How does an antibody hold on to a surface that is oily and charged at once? On this bacterial acylphosphatase, the site mixed aromatic rings and an exposed isoleucine with arginines, lysines and stretches of loop backbone. A binder covering such a patch has to bury the hydrophobic parts while finding partners for the polar groups it takes away from water.

Target sequence: MTQQAKVLVFGRVQGVYFRYFTQKKAKALGVVGTVRNLPDGCVEIIAQADSAVLQAMLDWCHKGPITARVDRVEVTELTSDVSLLTFEII

Starting antibody Fv: VH: EVQLVESGGGLVQPGGSLRLSCVASGFSFSDSFMNWVRQAPGKGLEWLSYIYDDDSDAYYADSVKGRFTISRDNAKNSMYLQMNSLRAEDTAVYYCVRTLLLEPGGNGSVSFDSWGQGTLVTVSS VL: DIVMTQSPLSLPVTPGEPASISCRSSQSLVSNDYTLLDWYLQKPGQSPQLLIYLGSNRFSGVPDRFSGSGSGTDFTLKISRVEAEDVGVYYCMQISYLKTFGQGTRLEIK

The two are predicted to dock like this:
């Protein structure tokens, strides 16, 4: 079952290669979507995959790359978008 | 085989501007994060800035924030450092440096594996 | 910024003897069981070169007489038997947030 989530990652998460390693992890797992820095200092991830793969991506987001300090993660379920084919930094 | 060649250094007066260039070869420049690091004569190393592989974002040390701008042109395998409002303490050799992404499990290191030979900037009246 | 403090700043060593260089950070460099610290060597007249990454991993081509250790805020680079080619300035660098170098330790043959 394909699911989509919006993930907000809070902490010391910008300037620590977060978006790069998110893209690398997403591509390795087969997750499609996007990652970007938001003006408030958090990282936004849109992640879409089958339920088990999406959960693996969400679990990774709670830790992030080793250069980051993740303090909190907020997850919101979204409607799937079949047009998503890649995982991109925006 | 990795080569990083800096250019554009020289003598400049305080308050002046200078643009450094770094031309890369021997690796996929468009897939690499790039850095500027400087070393004042007889002193230690100081990291200044890095830029993402697609120039989507850049980060700066506090000592140069607002005065220096890092940029890149992936079509030319080149990185640049625009230096404005130069001060005597900016006198240094400036190195172009590649970040090596050593990726155990997608959480890898971001170490400096390749350094250019440096270009000297002298800020003096 | 994370402050990196090295000691000693100057280290004269007899060839064949061990050497030890200390580095301290102003905050922990451990993240998810990784130590976010590199060691670099700048030989006379040369650009710096990577020796050790993630606290204890030797970079390709680095002799096994070099080893890194430590955790939390205290880190050590050891050279088991110093050779003439090991002369230069050794820098630790944190990779936890942005990048910060220590002041350097000059290793010399006495």
């Amino acid at each position: 079952m394909t699911q989509q989530a919006k993930v907000l990652v809070f902490g010391r998460v910008q300037g620590v290669y977060f978006r790069y390693f998110t893209q690398k992890k997403a591509k390795a797992l087969g997750v499609v979507g996007t990652v970007r820095n938001l003006p408030d200092g958090c990282v936004e991830i849109i992640a879409q995959a089958d339920s088990a793969v999406l959960q693996a991506m969400l679990d990774w987001c709670h830790k992030g790359p080793i250069t980051a300090r993740v303090d909190r993660v907020e997850v919101t379920e979204l409607t799937s978008d079949v047009s998503l084919l890649t995982f991109e930094i925006i | 085989e990795v080569q990083l060649v800096e250019s554009g250094g020289g003598l400049v007066q305080p308050g002046g501007s200078l643009r450094l260039s770094c031309v890369a070869s021997g690796f996929s420049f468009s897939d690499s994060f790039m850095n500027w690091v400087r070393q004042a004569p007889g002193k230690g190393l100081e990291w200044l800035s890095y830029i993402y592989d697609d120039d989507s974002d850049a980060y700066y040390a506090d000592s140069v924030k607002g005065r220096f701008t890092i940029s890149r042109d992936n079509a030319k395998n080149s990185m640049y450092l625009q230096m404005n409002s130069l001060r005597a303490e900016d006198t240094a050799v400036y190195y172009c440096v590649r970040t090596l992404l050593l990726e155990p499990g997608g959480n890898g290191s971001v170490s400096f594996d390749s350094w250019g030979q440096g270009t000297l900037v002298t800020v003096s009246s | 910024d994370i402050v990196m403090t090295q000691s000693p700043l100057s280290l004269p060593v007899t060839p064949g003897e061990p050497a030890s260089i200390s580095c301290r950070s102003s905050q922990s460099l451990v993240s998810n069981d990784y130590t976010l610290l590199d060691w670099y060597l700048q030989k006379p007249g040369q650009s710096p070169q990577l020796l050790i990454y993630l606290g204890s991993n030797r970079f390709s081509g680095v002799p096994d007489r070099f080893s890194g250790s430590g955790s939390g805020t205290d880190f050590t680079l050891k050279i088991s038997r110093v050779e003439a080619e090991d002369v230069g300035v050794y820098y630790c660098m944190q990779i936890s947030y942005l990048k910060t170098f220590g002041q350097g330790t000059r290793l010399e043959i006495k």

All structures and effects described here came from computation, not from experiment. Antibody residues carry H: for the heavy chain or L: for the light chain, target residues have no prefix, and numbering runs sequentially along each chain. Each mutant was built on, and compared with, the best design up to that point, called the parent sequence.

Following H:Y59S, the antibody was predicted to bind more weakly. In CDR-H2, H:Tyr59 had rested against Gln14 and Gly15 and hydrogen-bonded to Arg19, Asn37 and the Gly15 backbone. Serine only grazed Gly15, and H:Asp57 also lost its hydrogen bond to Asn37. A hydroxyl was apparently of little use without the ring to extend its reach.

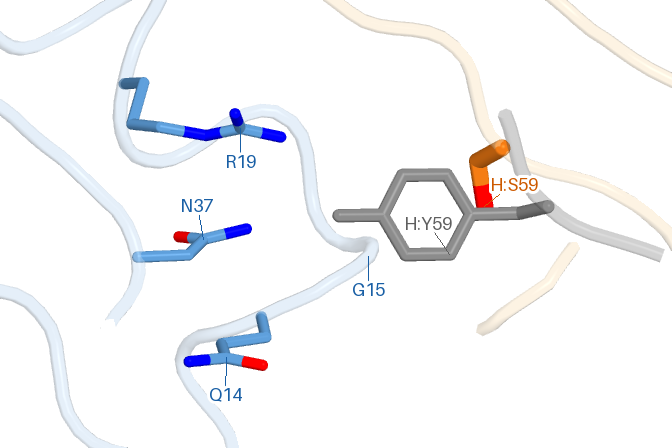
H:Y59S, with the old side chain in gray, the new one in orange, and target residues Gln14, Gly15, Arg19 and Asn37 in blue. Dashes in these pictures mark polar contacts in a single prediction; the text follows the consensus of the predictions, so the two can differ.

The H:D53P mutant, modelled with the target, seemed a stronger binder and became the parent sequence. Neither residue at this CDR-H2 position touched the target steadily. Contacts shifted elsewhere: H:Tyr52 met Tyr20 and L:Asn32 bonded to the Ala68 backbone, while the losses included the hydrogen bond from L:Ser96 to Arg12. Proline may have stiffened the loop in a useful shape, but the contacts gave no clear explanation.

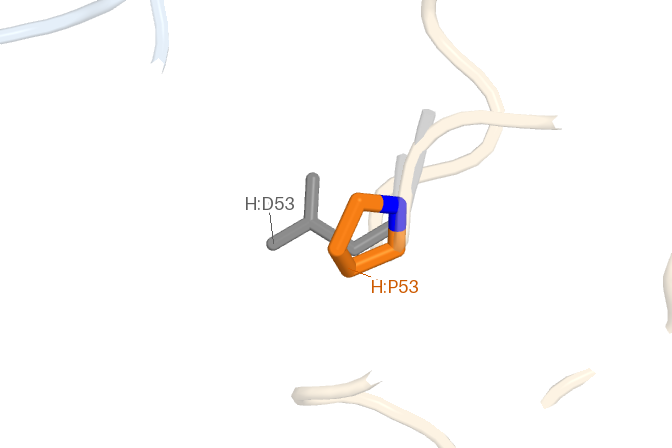
H:D53P, with no target residue near enough to be drawn.

The form carrying H:Y50D and L:L36F was predicted to grip the target far less tightly. In CDR-H2, aspartate offered a hydrogen bond to Tyr17 where tyrosine had packed against that ring and bonded to the Gly15 backbone. In CDR-L1, phenylalanine kept leucine's contacts with Ile66 and Thr67, but L:Ser31 lost its hydrogen bonds to the backbone of Ile66 and Ala68, with L:Asn32 taking over at Ile66. Either mutation could have done the damage.

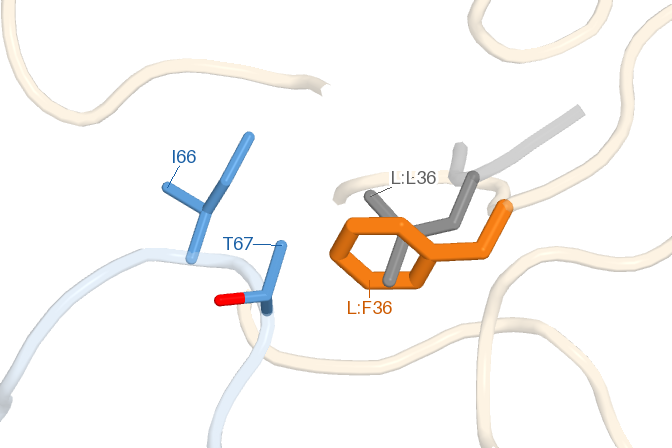
L:L36F beside target residues Ile66 and Thr67.

Against the parent sequence, the CDR-H3 mutant with H:S109F and H:V110P roughly tied on computed affinity and was not kept. Phenylalanine leaned on Ile66, which serine had hardly reached, and proline added Thr67 to valine's contact with Tyr17. H:Asn107 gained contact with Ile66 as L:Leu54 lost it, so the packing may have been more rearranged than improved.

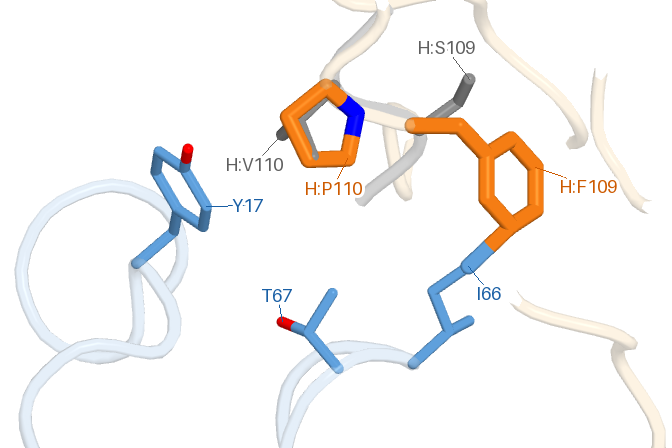
H:S109F and H:V110P with target residues Tyr17, Ile66 and Thr67.

After L:L36Y, predicted binding was far weaker. Tyrosine retained the packing on Ile66 and Thr67 and even added a hydrogen bond to the Ile66 backbone. However, L:Ser31 again let go of the Ile66 and Ala68 backbone, and L:Asn32 let go of Ala68. A bulky ring here probably displaced its CDR-L1 neighbours.

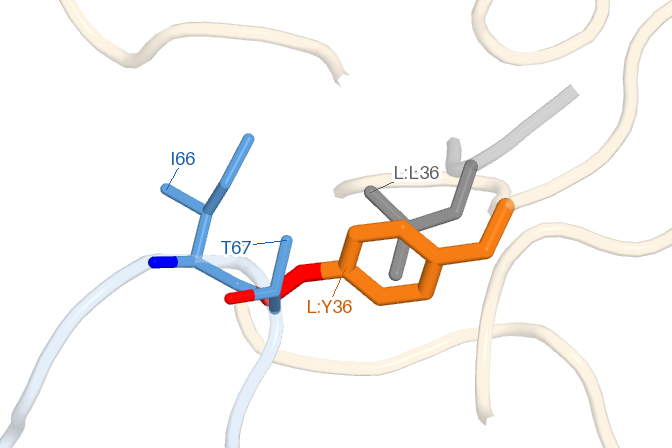
L:L36Y beside target residues Ile66 and Thr67.

In the modelled complex, H:G108Y appeared to strengthen binding, and it was carried forward. Glycine in CDR-H3 had only brushed Phe21 and Ile66, whereas tyrosine lay against Phe21 and Lys24 on the target helix. An aromatic ring suits both another ring and the hydrocarbon stem of a lysine, which likely explained the gain. The hydrogen bond from L:Ser96 to Arg12 also returned.

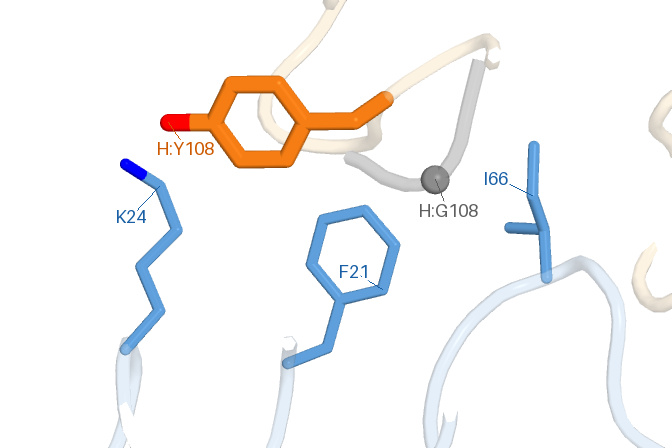
H:G108Y with target residues Phe21, Lys24 and Ile66.

The form with H:S56I and L:L36V was expected to grip more tightly, and both mutations entered the parent sequence. In CDR-H2, isoleucine made hydrophobic contact with Ile89, which serine had scarcely touched, replacing H:Tyr52 there. Valine kept leucine's contact with Ile66 and perhaps let the light chain settle closer, since L:Ser31, L:Tyr97 and L:Lys99 gained packing on Ile66, Val16 and Tyr17, respectively. Neither mutation was tested alone, so the credit could not be divided.

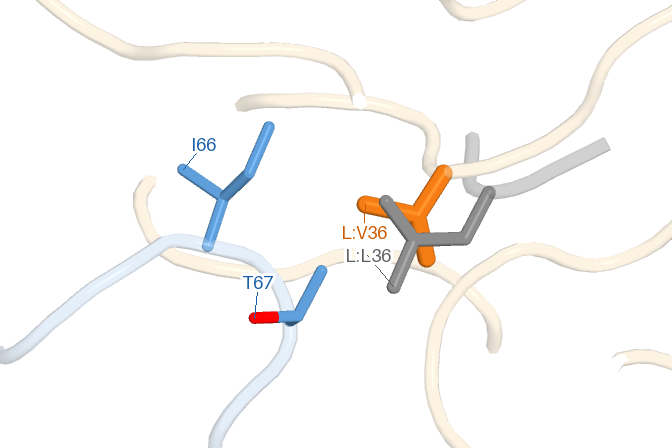
L:L36V beside target residues Ile66 and Thr67.

Compared with this new parent sequence, H:L101D lost on predicted affinity. The CDR-H3 leucine had covered Tyr20 and Phe21. Aspartate gave that up for a salt bridge to Lys24, and H:Glu103 paired with the same lysine. Charge pairing apparently did not repay the lost hydrophobic packing.

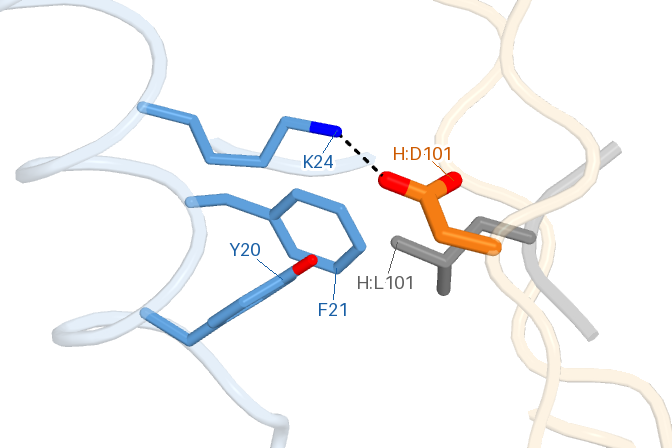
H:L101D with target residues Tyr20, Phe21 and Lys24.

Following L:N32K and L:S96V, the antibody was predicted to bind about as strongly as before, and the parent sequence stayed. Asparagine had contacted Lys63 and Gly64, while lysine stretched from Lys63 to Ile66 and bonded to the backbone of Lys63, Pro65 and Ala68. But L:Ser31 lost its bond to Ala68, and valine in CDR-L3 could not keep serine's bond to Arg12. Gains and losses may have cancelled.

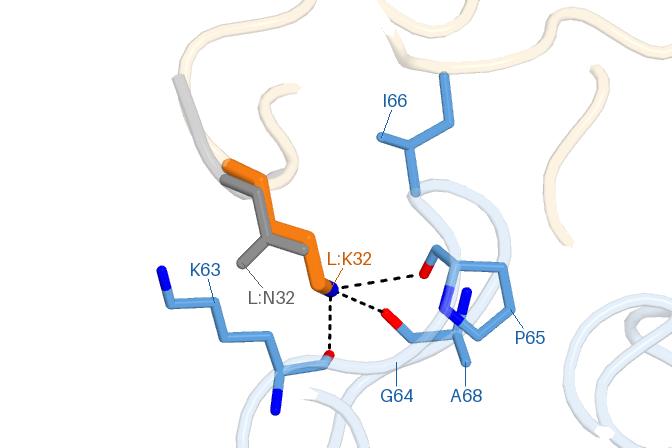
L:N32K with target residues Lys63, Gly64, Pro65, Ile66 and Ala68.

The mutant combining H:L101D and L:S96V, modelled with the target, seemed a far weaker binder. Aspartate paired with Lys24 and still touched Phe21, but left Tyr20. Valine again gave up the bond to Arg12, and L:Lys99 stopped packing on Tyr17. The drop exceeded that for H:L101D alone, suggesting that L:S96V carried its own cost here.

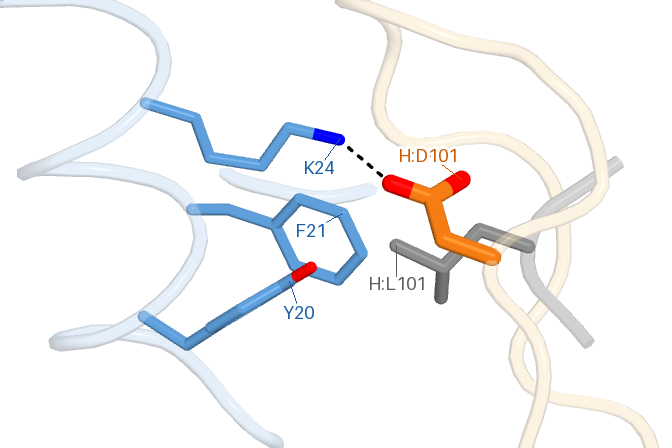
H:L101D in the double mutant, with target residues Tyr20, Phe21 and Lys24.

The L:V30L form was predicted to grip about as tightly as the parent sequence and was not retained. Neither side chain at this CDR-L1 position made lasting contact with the target, so the extra carbon presumably had little to act on.

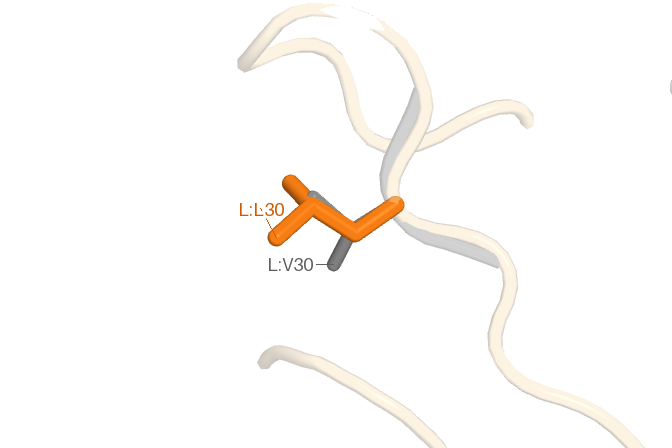
L:V30L, with no target residue close enough to be shown.

Against the parent sequence, L:Y34F essentially tied on computed affinity and was set aside. Either ring in CDR-L1 sat against Ile66, which suggested that the hydroxyl contributed little.

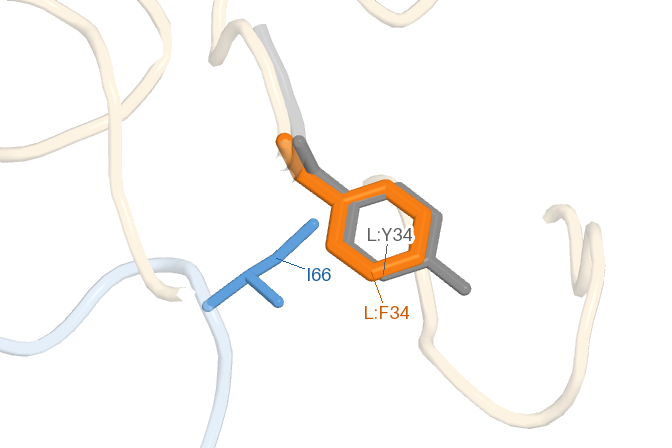
L:Y34F beside target residue Ile66.

With H:D57S and L:S96V, the antibody was expected to bind more weakly. Serine replaced aspartate's salt bridge and packing at Arg19 with a hydrogen bond, and valine lost the bond to Arg12. Although L:Asn32 gained contacts, other light-chain residues slipped from Val16, Tyr17 and Ile66. A looser hold on either arginine could have contributed.

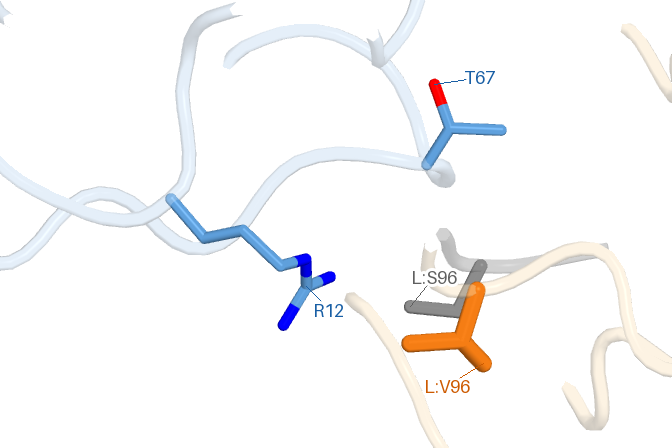
L:S96V with target residues Arg12 and Thr67.

Modelled in the complex, the H:Y50Q mutant looked a far weaker binder. Glutamine touched and hydrogen-bonded to Tyr17 but, like aspartate earlier, lacked tyrosine's bond to the Gly15 backbone. H:Tyr52 found new contacts, while H:Ile56 left Ile89 and both H:Asp57 and H:Tyr59 lost contacts with Arg19. Tyrosine's long, rigid side chain was probably needed to reach Gly15 while lying against Tyr17.

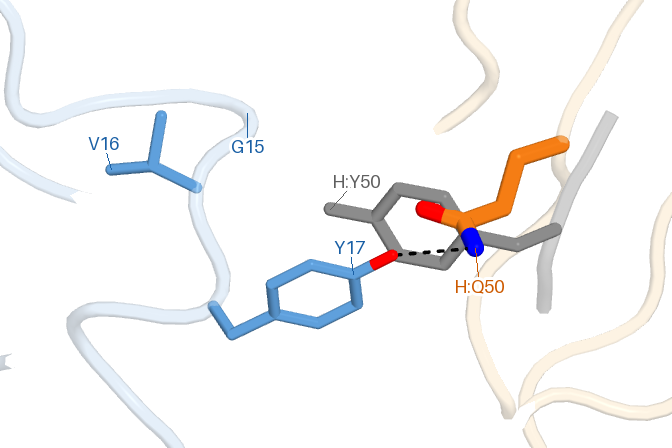
H:Y50Q with target residues Gly15, Val16 and Tyr17.

The H:Y108K form gripped less tightly in the prediction. Lysine abandoned tyrosine's packing on Phe21 and Lys24 and merely skimmed Ile66. A flexible, positive side chain was likely a poor match for an aromatic patch bordered by another lysine.

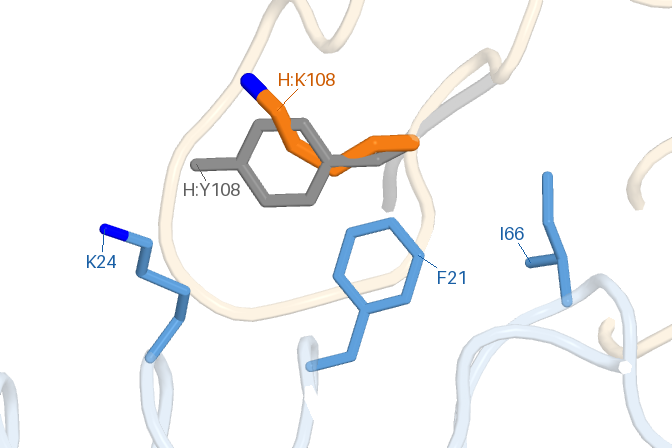
H:Y108K with target residues Phe21, Lys24 and Ile66.

Set against the parent sequence, H:D57Q lost on predicted affinity. Glutamine still lay against Arg19 and hydrogen-bonded to it, but could not form aspartate's salt bridge. With no other contacts changing, this pointed to the negative charge itself, consistent with the earlier serine mutant.

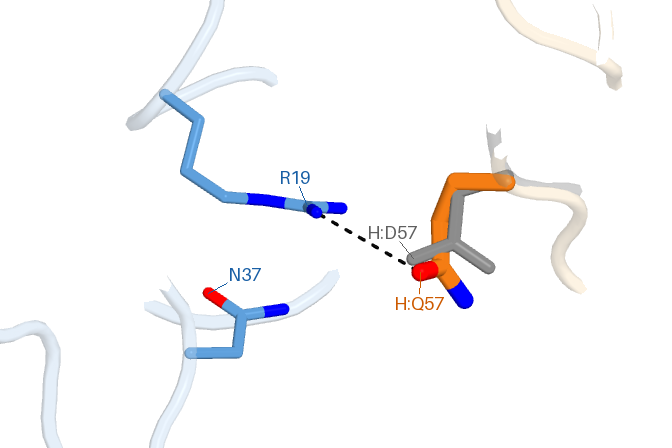
H:D57Q with target residues Arg19 and Asn37.

Following L:K99L, computed binding was weaker. The CDR-L3 lysine had both packed against Tyr17 and hydrogen-bonded to it. Leucine, shorter and without an amine, hardly reached that ring, and H:Val110 lost contact with Phe21. Length and a polar tip seemed to matter more than hydrophobicity here.

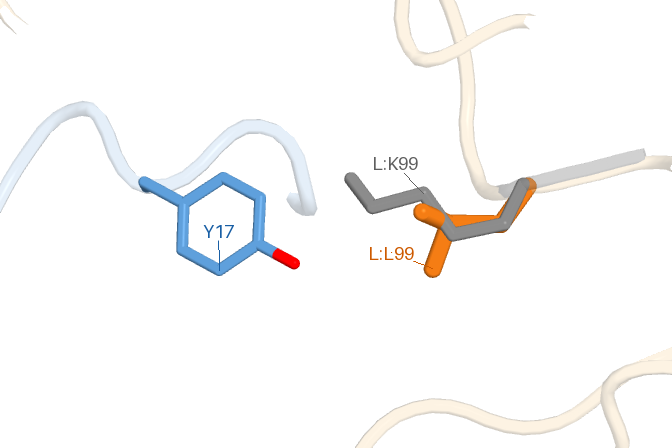
L:K99L beside target residue Tyr17.

The H:F33L mutant, modelled with the target, seemed a far weaker binder. Leucine in CDR-H1 touched Tyr17 and Tyr20 as phenylalanine had, and other heavy-chain residues even gained packing, so the contacts did not explain the drop. A flat ring may simply have fitted those tyrosines better than a branched chain.

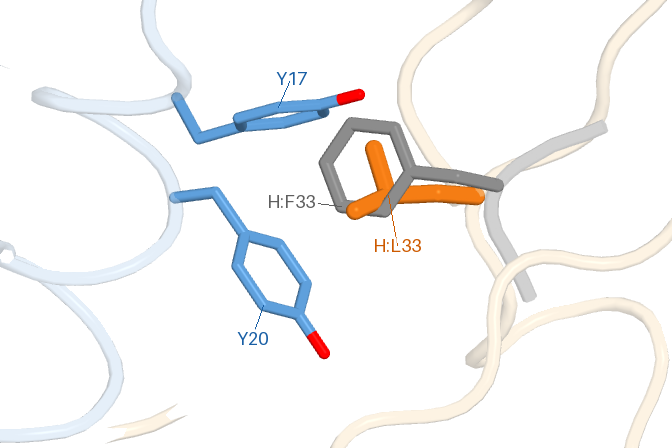
H:F33L with target residues Tyr17 and Tyr20.

The best design overall carried H:D53P, H:S56I, H:G108Y and L:L36V. It was predicted to bind far more strongly than the starting antibody, and its interface was modelled with confidence.

Final sequence: VH: EVQLVESGGGLVQPGGSLRLSCVASGFSFSDSFMNWVRQAPGKGLEWLSYIYPDDIDAYYADSVKGRFTISRDNAKNSMYLQMNSLRAEDTAVYYCVRTLLLEPGGNYSVSFDSWGQGTLVTVSS VL: DIVMTQSPLSLPVTPGEPASISCRSSQSLVSNDYTVLDWYLQKPGQSPQLLIYLGSNRFSGVPDRFSGSGSGTDFTLKISRVEAEDVGVYYCMQISYLKTFGQGTRLEIK

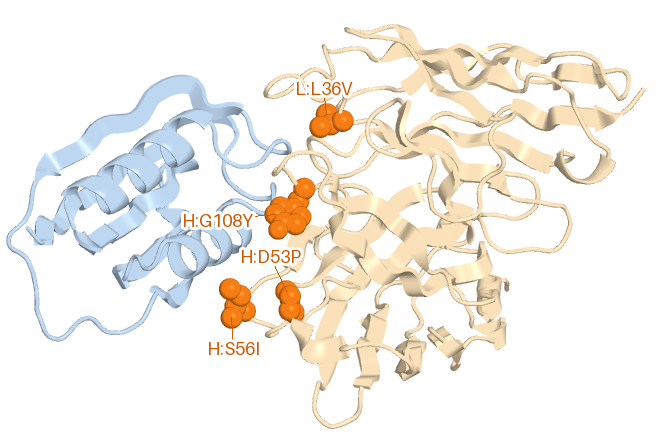
The whole final complex, with the target in pale blue, the antibody in pale orange and the side chains that differ from the start as orange spheres.

For this target, the predictions favored an aromatic core: H:Phe33 against Tyr17 and Tyr20, with H:Tyr50 and H:Tyr59 reaching the Gly15 backbone. Along the helix they preferred hydrophobic cover, from H:Leu101 on Tyr20 and Phe21 and from H:Tyr108 on Phe21 and Lys24. They also favored a negative H:Asp57 opposite Arg19, a long, polar-tipped L:Lys99 at Tyr17 and, less certainly, the L:Ser96 hydroxyl at Arg12. H:Pro53 seemed to help indirectly, while H:Ile56 on Ile89 and a compact L:Val36 on Ile66 were favored as a pair.

The predictions argued against replacing the core rings with smaller side chains, putting aspartate at H:101 or lysine at H:108, neutralizing H:Asp57, or crowding L:36 with an aromatic ring. A new hydrogen bond or salt bridge was a poor trade in these models when it cost the packing on the target's aromatic residues or the existing hold on its loop backbone.